Target, a DUF3006 domain-containing protein from Bacillaceae: MKGVLDRIEDGKYAVIIAEEVNKQFVILKDRLPNESQVSDWFDLQVEGDKIIDIQFDQLTTREKEAQIKNTRQRVQRKKTGSKFKRKK

Starting design, a 92-residue minibinder: MITEEDFEEMRRVVDELEEKYRNDERKMRKIRRLRSLVSEENLLIILESPDPEGEARRIMRRALYLFFEVTHGDVEEYEEAFEKFLEYAYGQ

The two are predicted to dock like this:
């Protein structure tokens, strides 16, 4: 099943959310690749309330990152041609 | 640095998303998480953190991705909020 890195607690614990079953899991962050970031995706093997295997889902993570980057570039091109709008 | 006014604006956008998608349970789960991320409690956690800029960056990165998933990248209605999520998530 799919999981997403939701947050790091106490600099030590990774909270993984499995949205399809509406559950969260707390594991040591050392079980993740060293460069894992919040919002990275993973493939999970779960038995009971424990993640028994976790692997980085590079395809899903890169797809979501690319979508945001493409949209950011579209918005930035508009700023180059017009005034920057800021609400403060 | 991230401000209470920024979080208030983000919460107003969450209100709009909730109204728009209230009958979509999968999106509503993401919207509830997004609301939690931009809550007063999380602002206090950021401000009291030993590394407030790093904590804000991590929280706003998660918020940005949830926001993007809910809107399916159709952010023109929420351009100002999208720009704020980007600013804090990428440190610009």
């Amino acid at each position: 099943m799919k999981g997403v890195l939701d947050r790091i607690e106490d600099g030590k614990y990774a909270v993984i959310i499995a949205e399809e079953v509406n559950k969260q899991f707390v594991i040591l962050k050392d079980r993740l690749p060293n460069e894992s970031q919040v919002s990275d995706w993973f493939d999970l093997q779960v038995e009971g309330d424990k993640i028994i295997d976790i692997q980085f889902d590079q395809l899903t993570t890169r797809e979501k990152e690319a979508q945001i980057k493409n949209t950011r570039q579209r918005v930035q091109r508009k700023k180059t041609g017009s005034k920057f709008k800021r609400k403060k | 640095m991230i401000t209470e006014e920024d979080f208030e604006e983000m919460r107003r956008v969450v209100d709009e998303l909730e109204e728009k998608y209230r009958n979509d349970e999968r999106k509503m789960r993401k919207i509830r998480r997004l609301r939690s991320l931009v809550s007063e409690e999380n602002l206090l956690i950021i401000l009291e953190s030993p590394d407030p800029e790093g904590e804000a960056r991590r929280i706003m990165r998660r918020a940005l991705y949830l926001f993007f998933e809910v809107t399916h990248g159709d952010v023109e209605e929420y351009e100002e909020a999208f720009e704020k999520f980007l600013e804090y998530a990428y440190g610009q």

The site spans the target's strands and loops around D6 and V38, and a helical stretch from K64 onward that mixes hydrophobic and basic side chains. The binder meets it mainly with helices 2, 4 and 5. All structures and binding changes here are computed, and none is measured. Residues belong to the binder unless marked as the target's, and each variant is compared with the parent sequence, the best design so far.

The first variant, R29K with R61H, is expected to be a weaker binder. In helix 2, K29 gains a hydrogen bond to target N22. In helix 4, R61 lies against target Q37, hydrogen-bonds to the backbone of target V38 and forms a salt bridge with target D40. Histidine, shorter and mostly neutral, keeps only the backbone bond. That may explain the decline, although the two mutations are not separated.

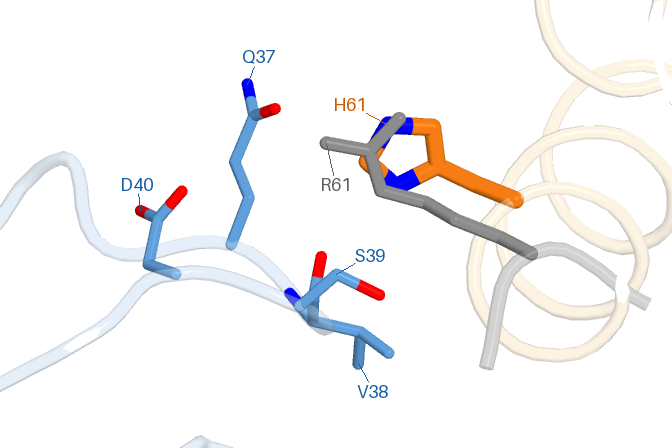
R61H beside target Q37, V38, S39 and D40, with the old side chain gray, the new one orange and the target's residues blue. These views use one predicted model apiece and draw its polar contacts as dashes; only those that persist from model to model count as bonds in the text.

L86A is predicted to improve binding. Both leucine and alanine at this helix 5 position rest on target R72, but with alanine, E83 switches its salt bridge from target K79 to target R72. E79 also pairs with target K78, and Y90 touches target K69. The smaller side chain plausibly lets the helix settle better against the target. L86A enters the parent sequence.

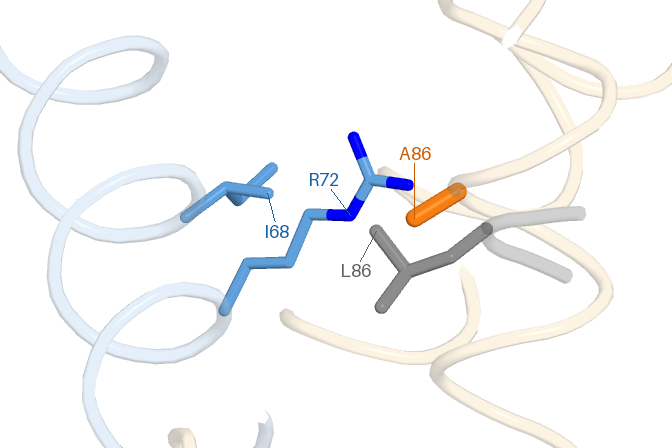
L86A with target I68 and R72.

With E55Q and V75I, predicted affinity falls sharply. Position 55 in helix 4 has no lasting contact either way, and loop position 75 only grazes the target, near its T71. New salt bridges appear elsewhere, while those from R61 to target D40 and from E76 to target R74 disappear. The local contacts do not explain so large a drop.

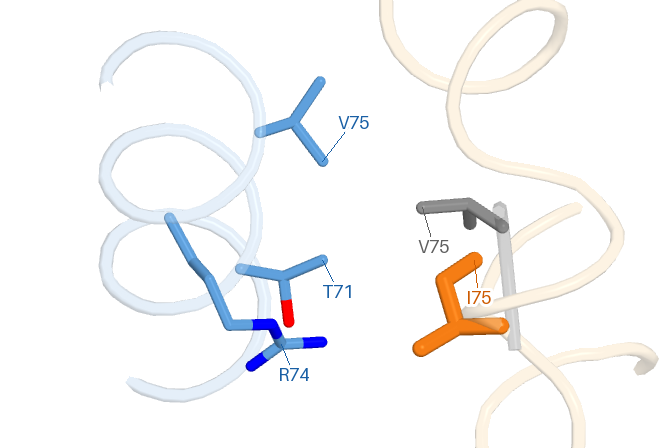
V75I near target T71, R74 and V75.

E79F is strongly disfavored by the calculation. The glutamate in helix 5 lies against target V75 and pairs with target K78, whereas the phenylalanine variant cannot be placed reliably on the target. A bulky, uncharged ring probably suits this lysine-rich neighborhood poorly.

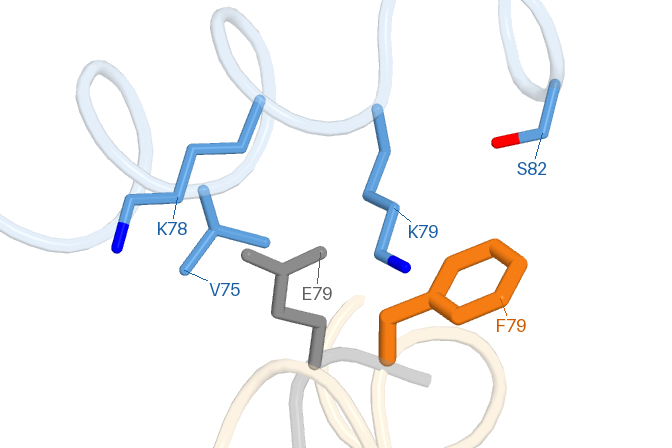
E79F with target V75, K78, K79 and S82.

Combining F68E and E79R greatly reduces predicted binding. F68 in helix 4 covers target Q67, I68 and T71, so glutamate would put a charge on a partly hydrophobic patch. Arginine at 79 would face the like charge of target K78. Either could be harmful, and no dependable binding mode emerges to distinguish them.

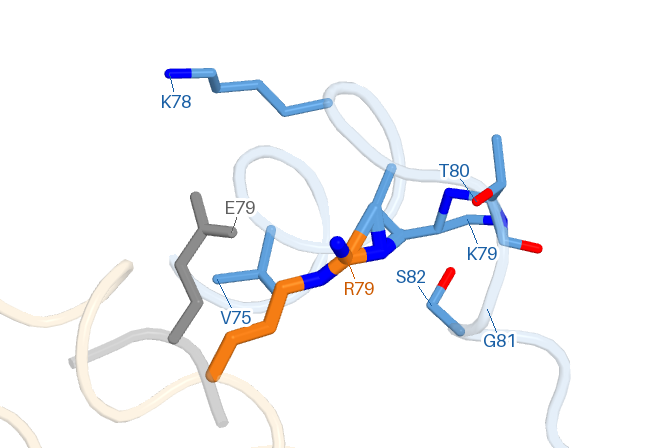
E79R with target V75, K78 and K79.

Predicted affinity rises with H72G. Neither residue makes a steady contact from this loop between helices 4 and 5, so the contacts offer no explanation. Glycine can adopt backbone angles that other residues resist and may ease the turn. The mutation is carried forward.

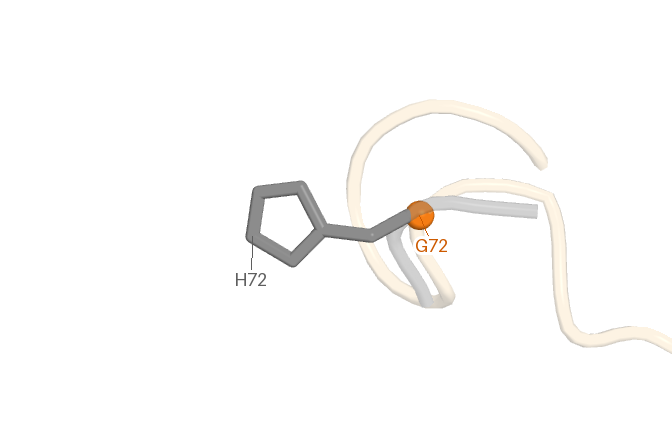
H72G, with no target residue close enough to be drawn.

R29K paired with R61K is predicted to impair binding. K29 again adds a hydrogen bond to target N22. K61 hydrogen-bonds to target Q37 and the backbone of target V38, but the salt bridge to target D40 is gone, as is Y90's contact with target R72. Charge alone seems insufficient at 61, where arginine's broad guanidinium group can serve several partners, though R29K may also contribute.

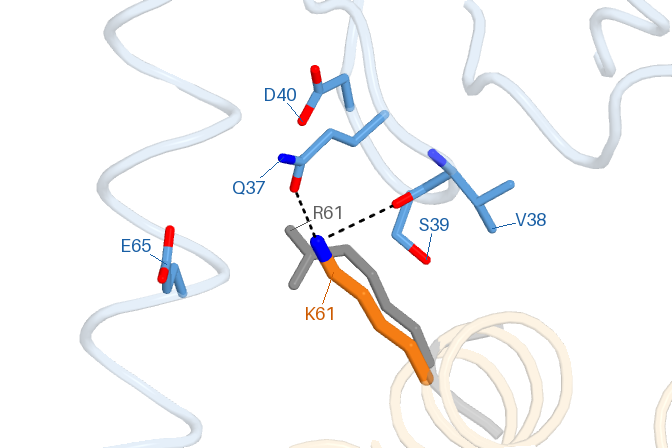
R61K with target Q37, V38, S39 and D40.

The variant carrying E76G and Q92R is expected to be a much weaker binder. Glycine removes the salt bridge from loop position 76 to target R74. At the C-terminus, Q92's backbone hydrogen bond to target R72 gives way to a glancing contact. The whole binder shifts, and helix 2 loses its salt bridges from K30 to target E19 and from R33 to target D6. Both mutations make the binder more positive beside a basic helix, a likely liability.

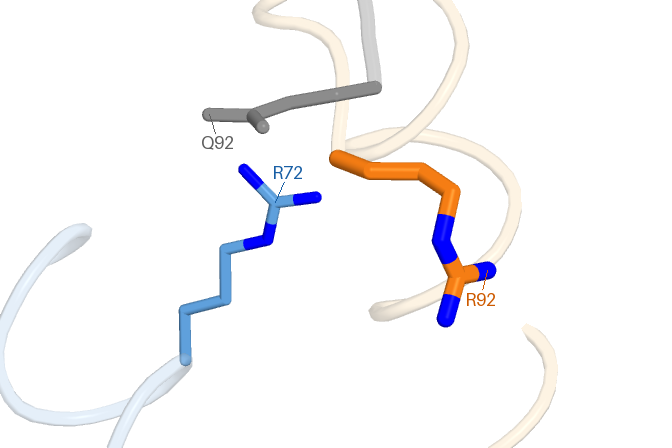
Q92R beside target R72.

E48S leaves predicted binding essentially unchanged. This helix 3 position makes no sustained contact as glutamate or serine, consistent with the neutral result. The parent sequence keeps E48.

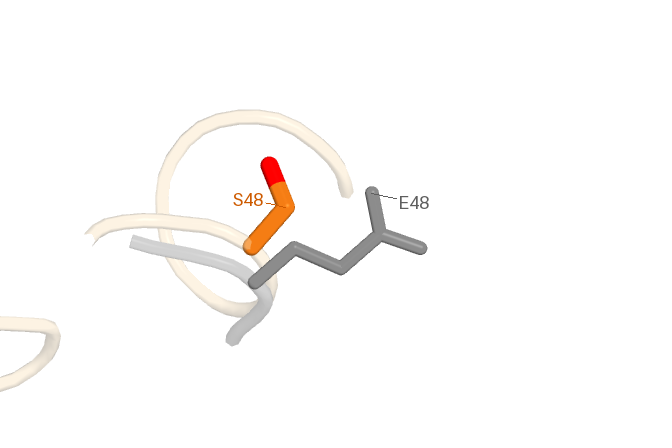
E48S, with no target residue near enough to be drawn.

Together, R61K and Q92R are heavily disfavored by the calculation. K61 now only brushes the target's Q37 to S39 segment, R92 sits near the like charge of target R72, and Y90 loses contact with target K69 and R72. The drop exceeds that for R61K with R29K, suggesting that repulsion at the C-terminus adds to the cost.

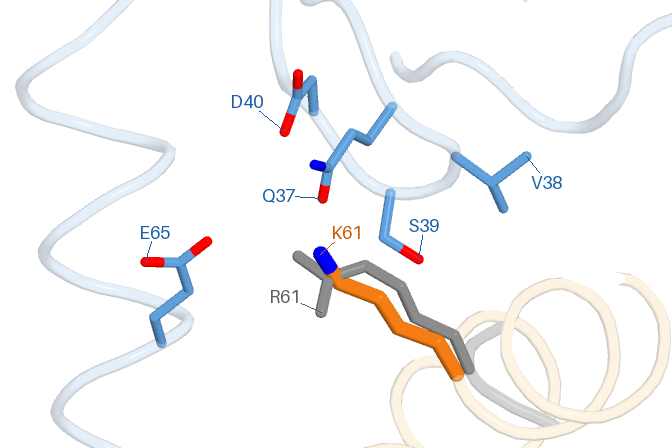
R61K near target Q37, V38, S39 and D40.

Predicted affinity falls steeply with R62W. From helix 4, the arginine lies against target V4, D6 and V38 and forms a salt bridge with target D6. With tryptophan, the model finds no convincing complex. Despite the neighboring valines, this spot appears to need a flexible chain with a positive tip more than a large rigid ring.

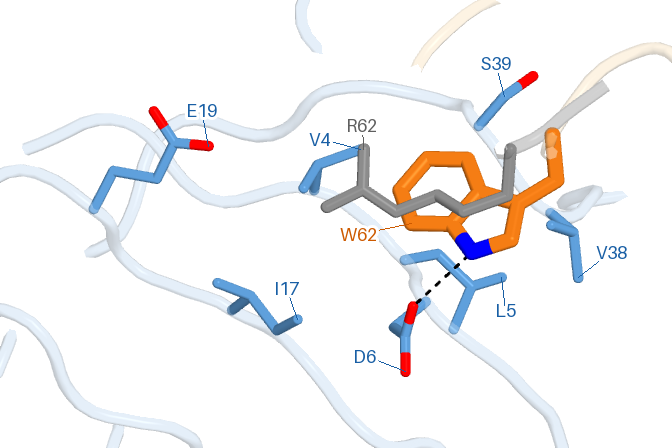
R62W among target V4, D6, E19 and V38.

A86G is predicted to impair binding severely. Alanine's methyl group rests on target R72, which glycine hardly reaches. A few contacts form elsewhere, but E83 loses its salt bridge to that arginine and F82 loses touch with target I68. Alanine thus outperforms both leucine and glycine, probably because it is small yet still offers a packing surface and supports the helix.

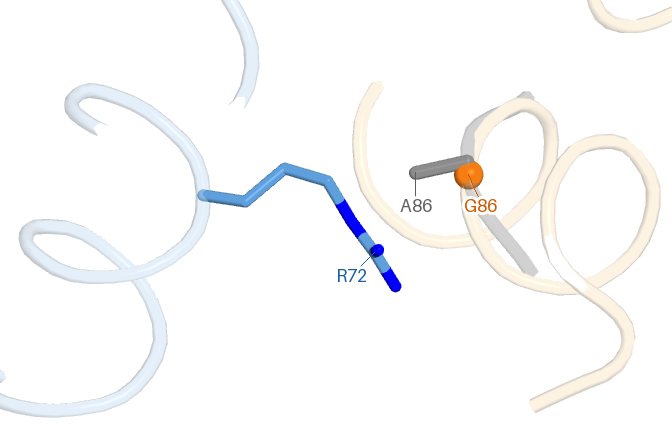
A86G beside target R72.

The double mutation A63G and F68H is favored by the calculation. Position 63 in helix 4 has no steady contact before or after. H68 keeps phenylalanine's packing on target Q67, I68 and T71 and adds hydrogen bonds to target T71 and the backbone of target Q67. Nearby, the G73 backbone bonds to target R74. A polar ring plausibly suits this half-polar patch, but its effect is not isolated from A63G. Both mutations join the parent sequence.

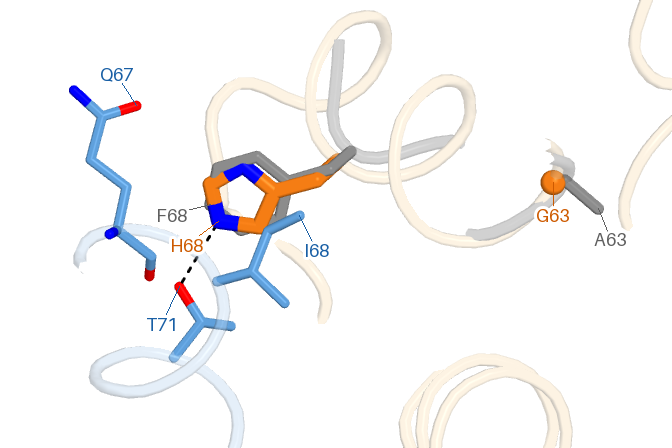
F68H and A63G, with target Q67, I68 and T71.

Y65L reduces predicted binding. The tyrosine in helix 4 spans target S39, K64, E65 and I68. Leucine keeps target S39 and K64 and picks up target W41, but leaves the rest, and R61 loses its salt bridge to target D40. The longer aromatic side chain seems better able to bridge the target's strand and helix.

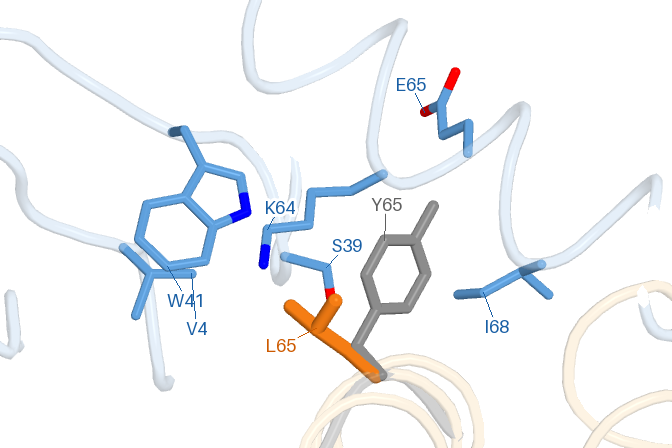
Y65L with target S39, W41, K64, E65 and I68.

The L64V variant is likewise expected to be a weaker binder. Leucine in helix 4 packs against target I68, while valine scarcely touches it. Farther away, E83 loses a hydrogen bond to target Q76. Valine is probably too short to maintain the hydrophobic contact, and its beta branching is less comfortable in a helix.

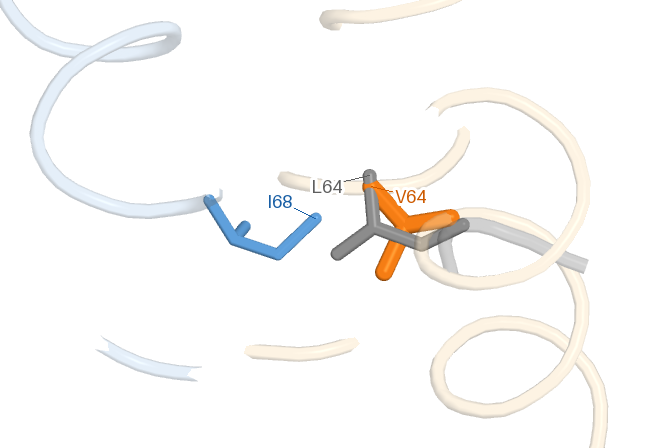
L64V beside target I68.

When F82W accompanies E87D, predicted affinity falls. In helix 5, tryptophan keeps phenylalanine's contacts with target T71, R72 and V75 and also reaches target I68, while D87 gives up a marginal contact with target R72. However, R61, E79 and E83 all lose their salt bridges. The larger ring may disturb the fit, though E87D could share responsibility.

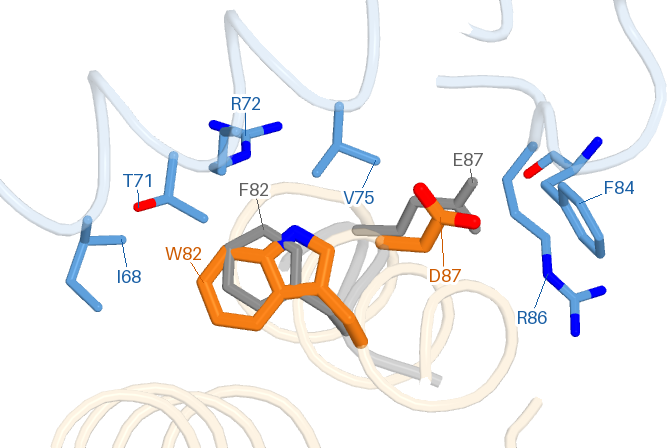
F82W and E87D, with target I68, T71, R72 and V75.

E79D makes little difference to predicted binding. The shorter aspartate loses the salt bridge to target K78 and only skims target V75. That bridge therefore looks dispensable, and the earlier result with phenylalanine more likely reflects bulk or the loss of negative charge. The parent sequence retains E79.

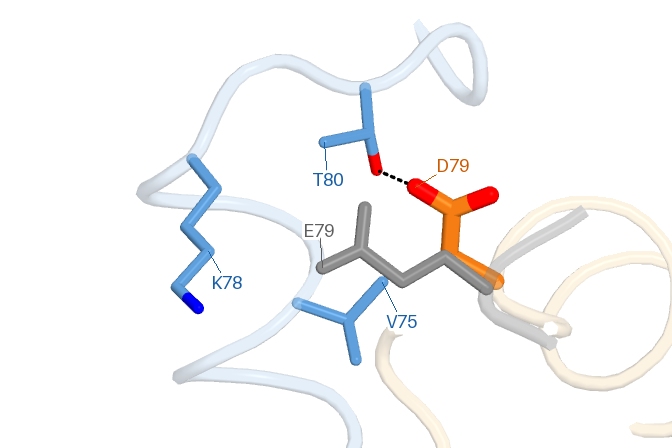
E79D with target V75, K78 and T80.

F82I is expected to be a far weaker binder. Phenylalanine lies across target T71, R72 and V75, and with isoleucine no trustworthy arrangement of the complex is found. Hydrophobicity alone is apparently not enough here.

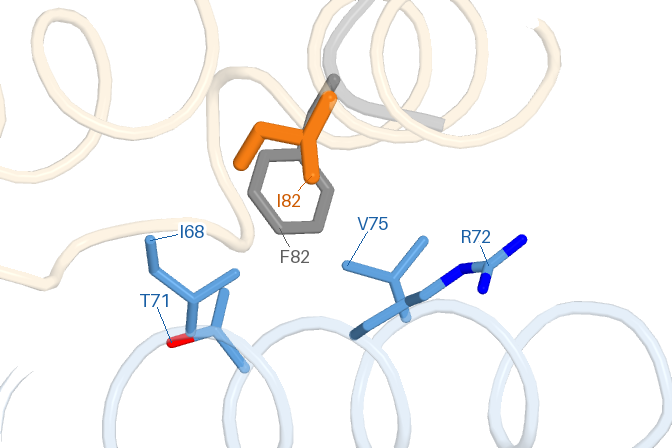
F82I laid onto the parent sequence's pose, with target I68, T71, R72 and V75.

F82V also causes a large fall in predicted affinity. Valine offers still less surface to the same patch, and the binder's placement is again uncertain. Both beta-branched replacements probably lack the reach and flat face of the ring.

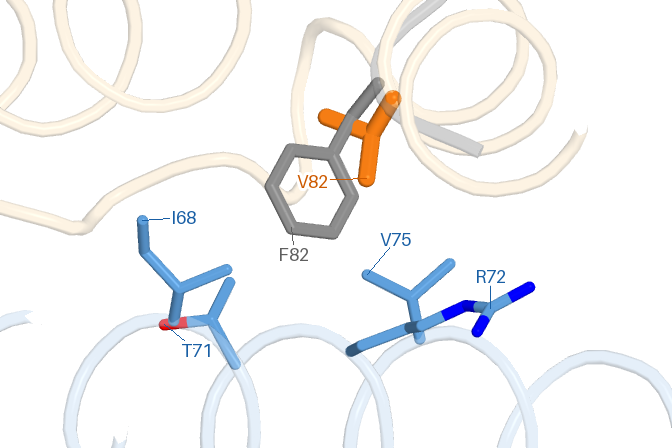
F82V laid onto the parent sequence's pose, with target I68, T71, R72 and V75.

The best design overall carries A63G, F68H, H72G and L86A. Its interface is modelled with confidence, and it is expected to be a much stronger binder than the starting design.

Final design: MITEEDFEEMRRVVDELEEKYRNDERKMRKIRRLRSLVSEENLLIILESPDPEGEARRIMRRGLYLFHEVTGGDVEEYEEAFEKFAEYAYGQ

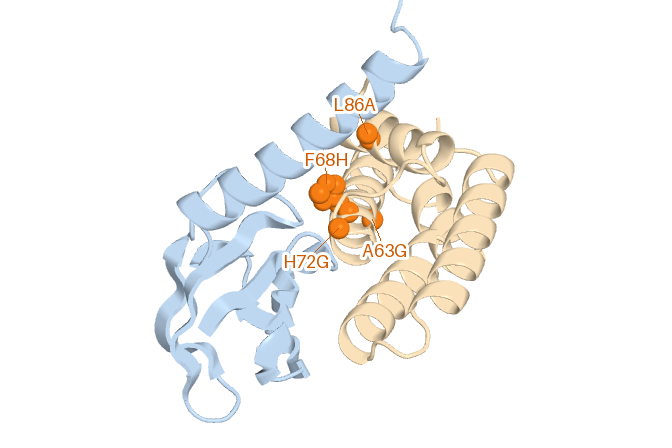
The whole final complex, with the target pale blue, the binder pale orange and the side chains that differ from the start as orange spheres.

For this target, the predictions favor an interface carried by helices 4 and 5. On the acidic side, they favor arginines at 61 and 62, facing target D40 and D6, with K30 and R33 supplying further salt bridges. Along the target's helix, they favor leucine at 64, tyrosine at 65 and phenylalanine at 82, with a small alanine at 86 against target R72. Histidine at 68, favored together with glycine at 63, combines packing with hydrogen bonding, and glycine suits the loop at 72.

Acidic residues at 76, 79 and 83 complement the target's basic helix, with either glutamate or aspartate accepted at 79. The predictions argue against adding positive charge on that side, placing bulky rings at 62 or 79, shortening 64 or 65, using beta-branched residues at 82, and trimming 86 to glycine.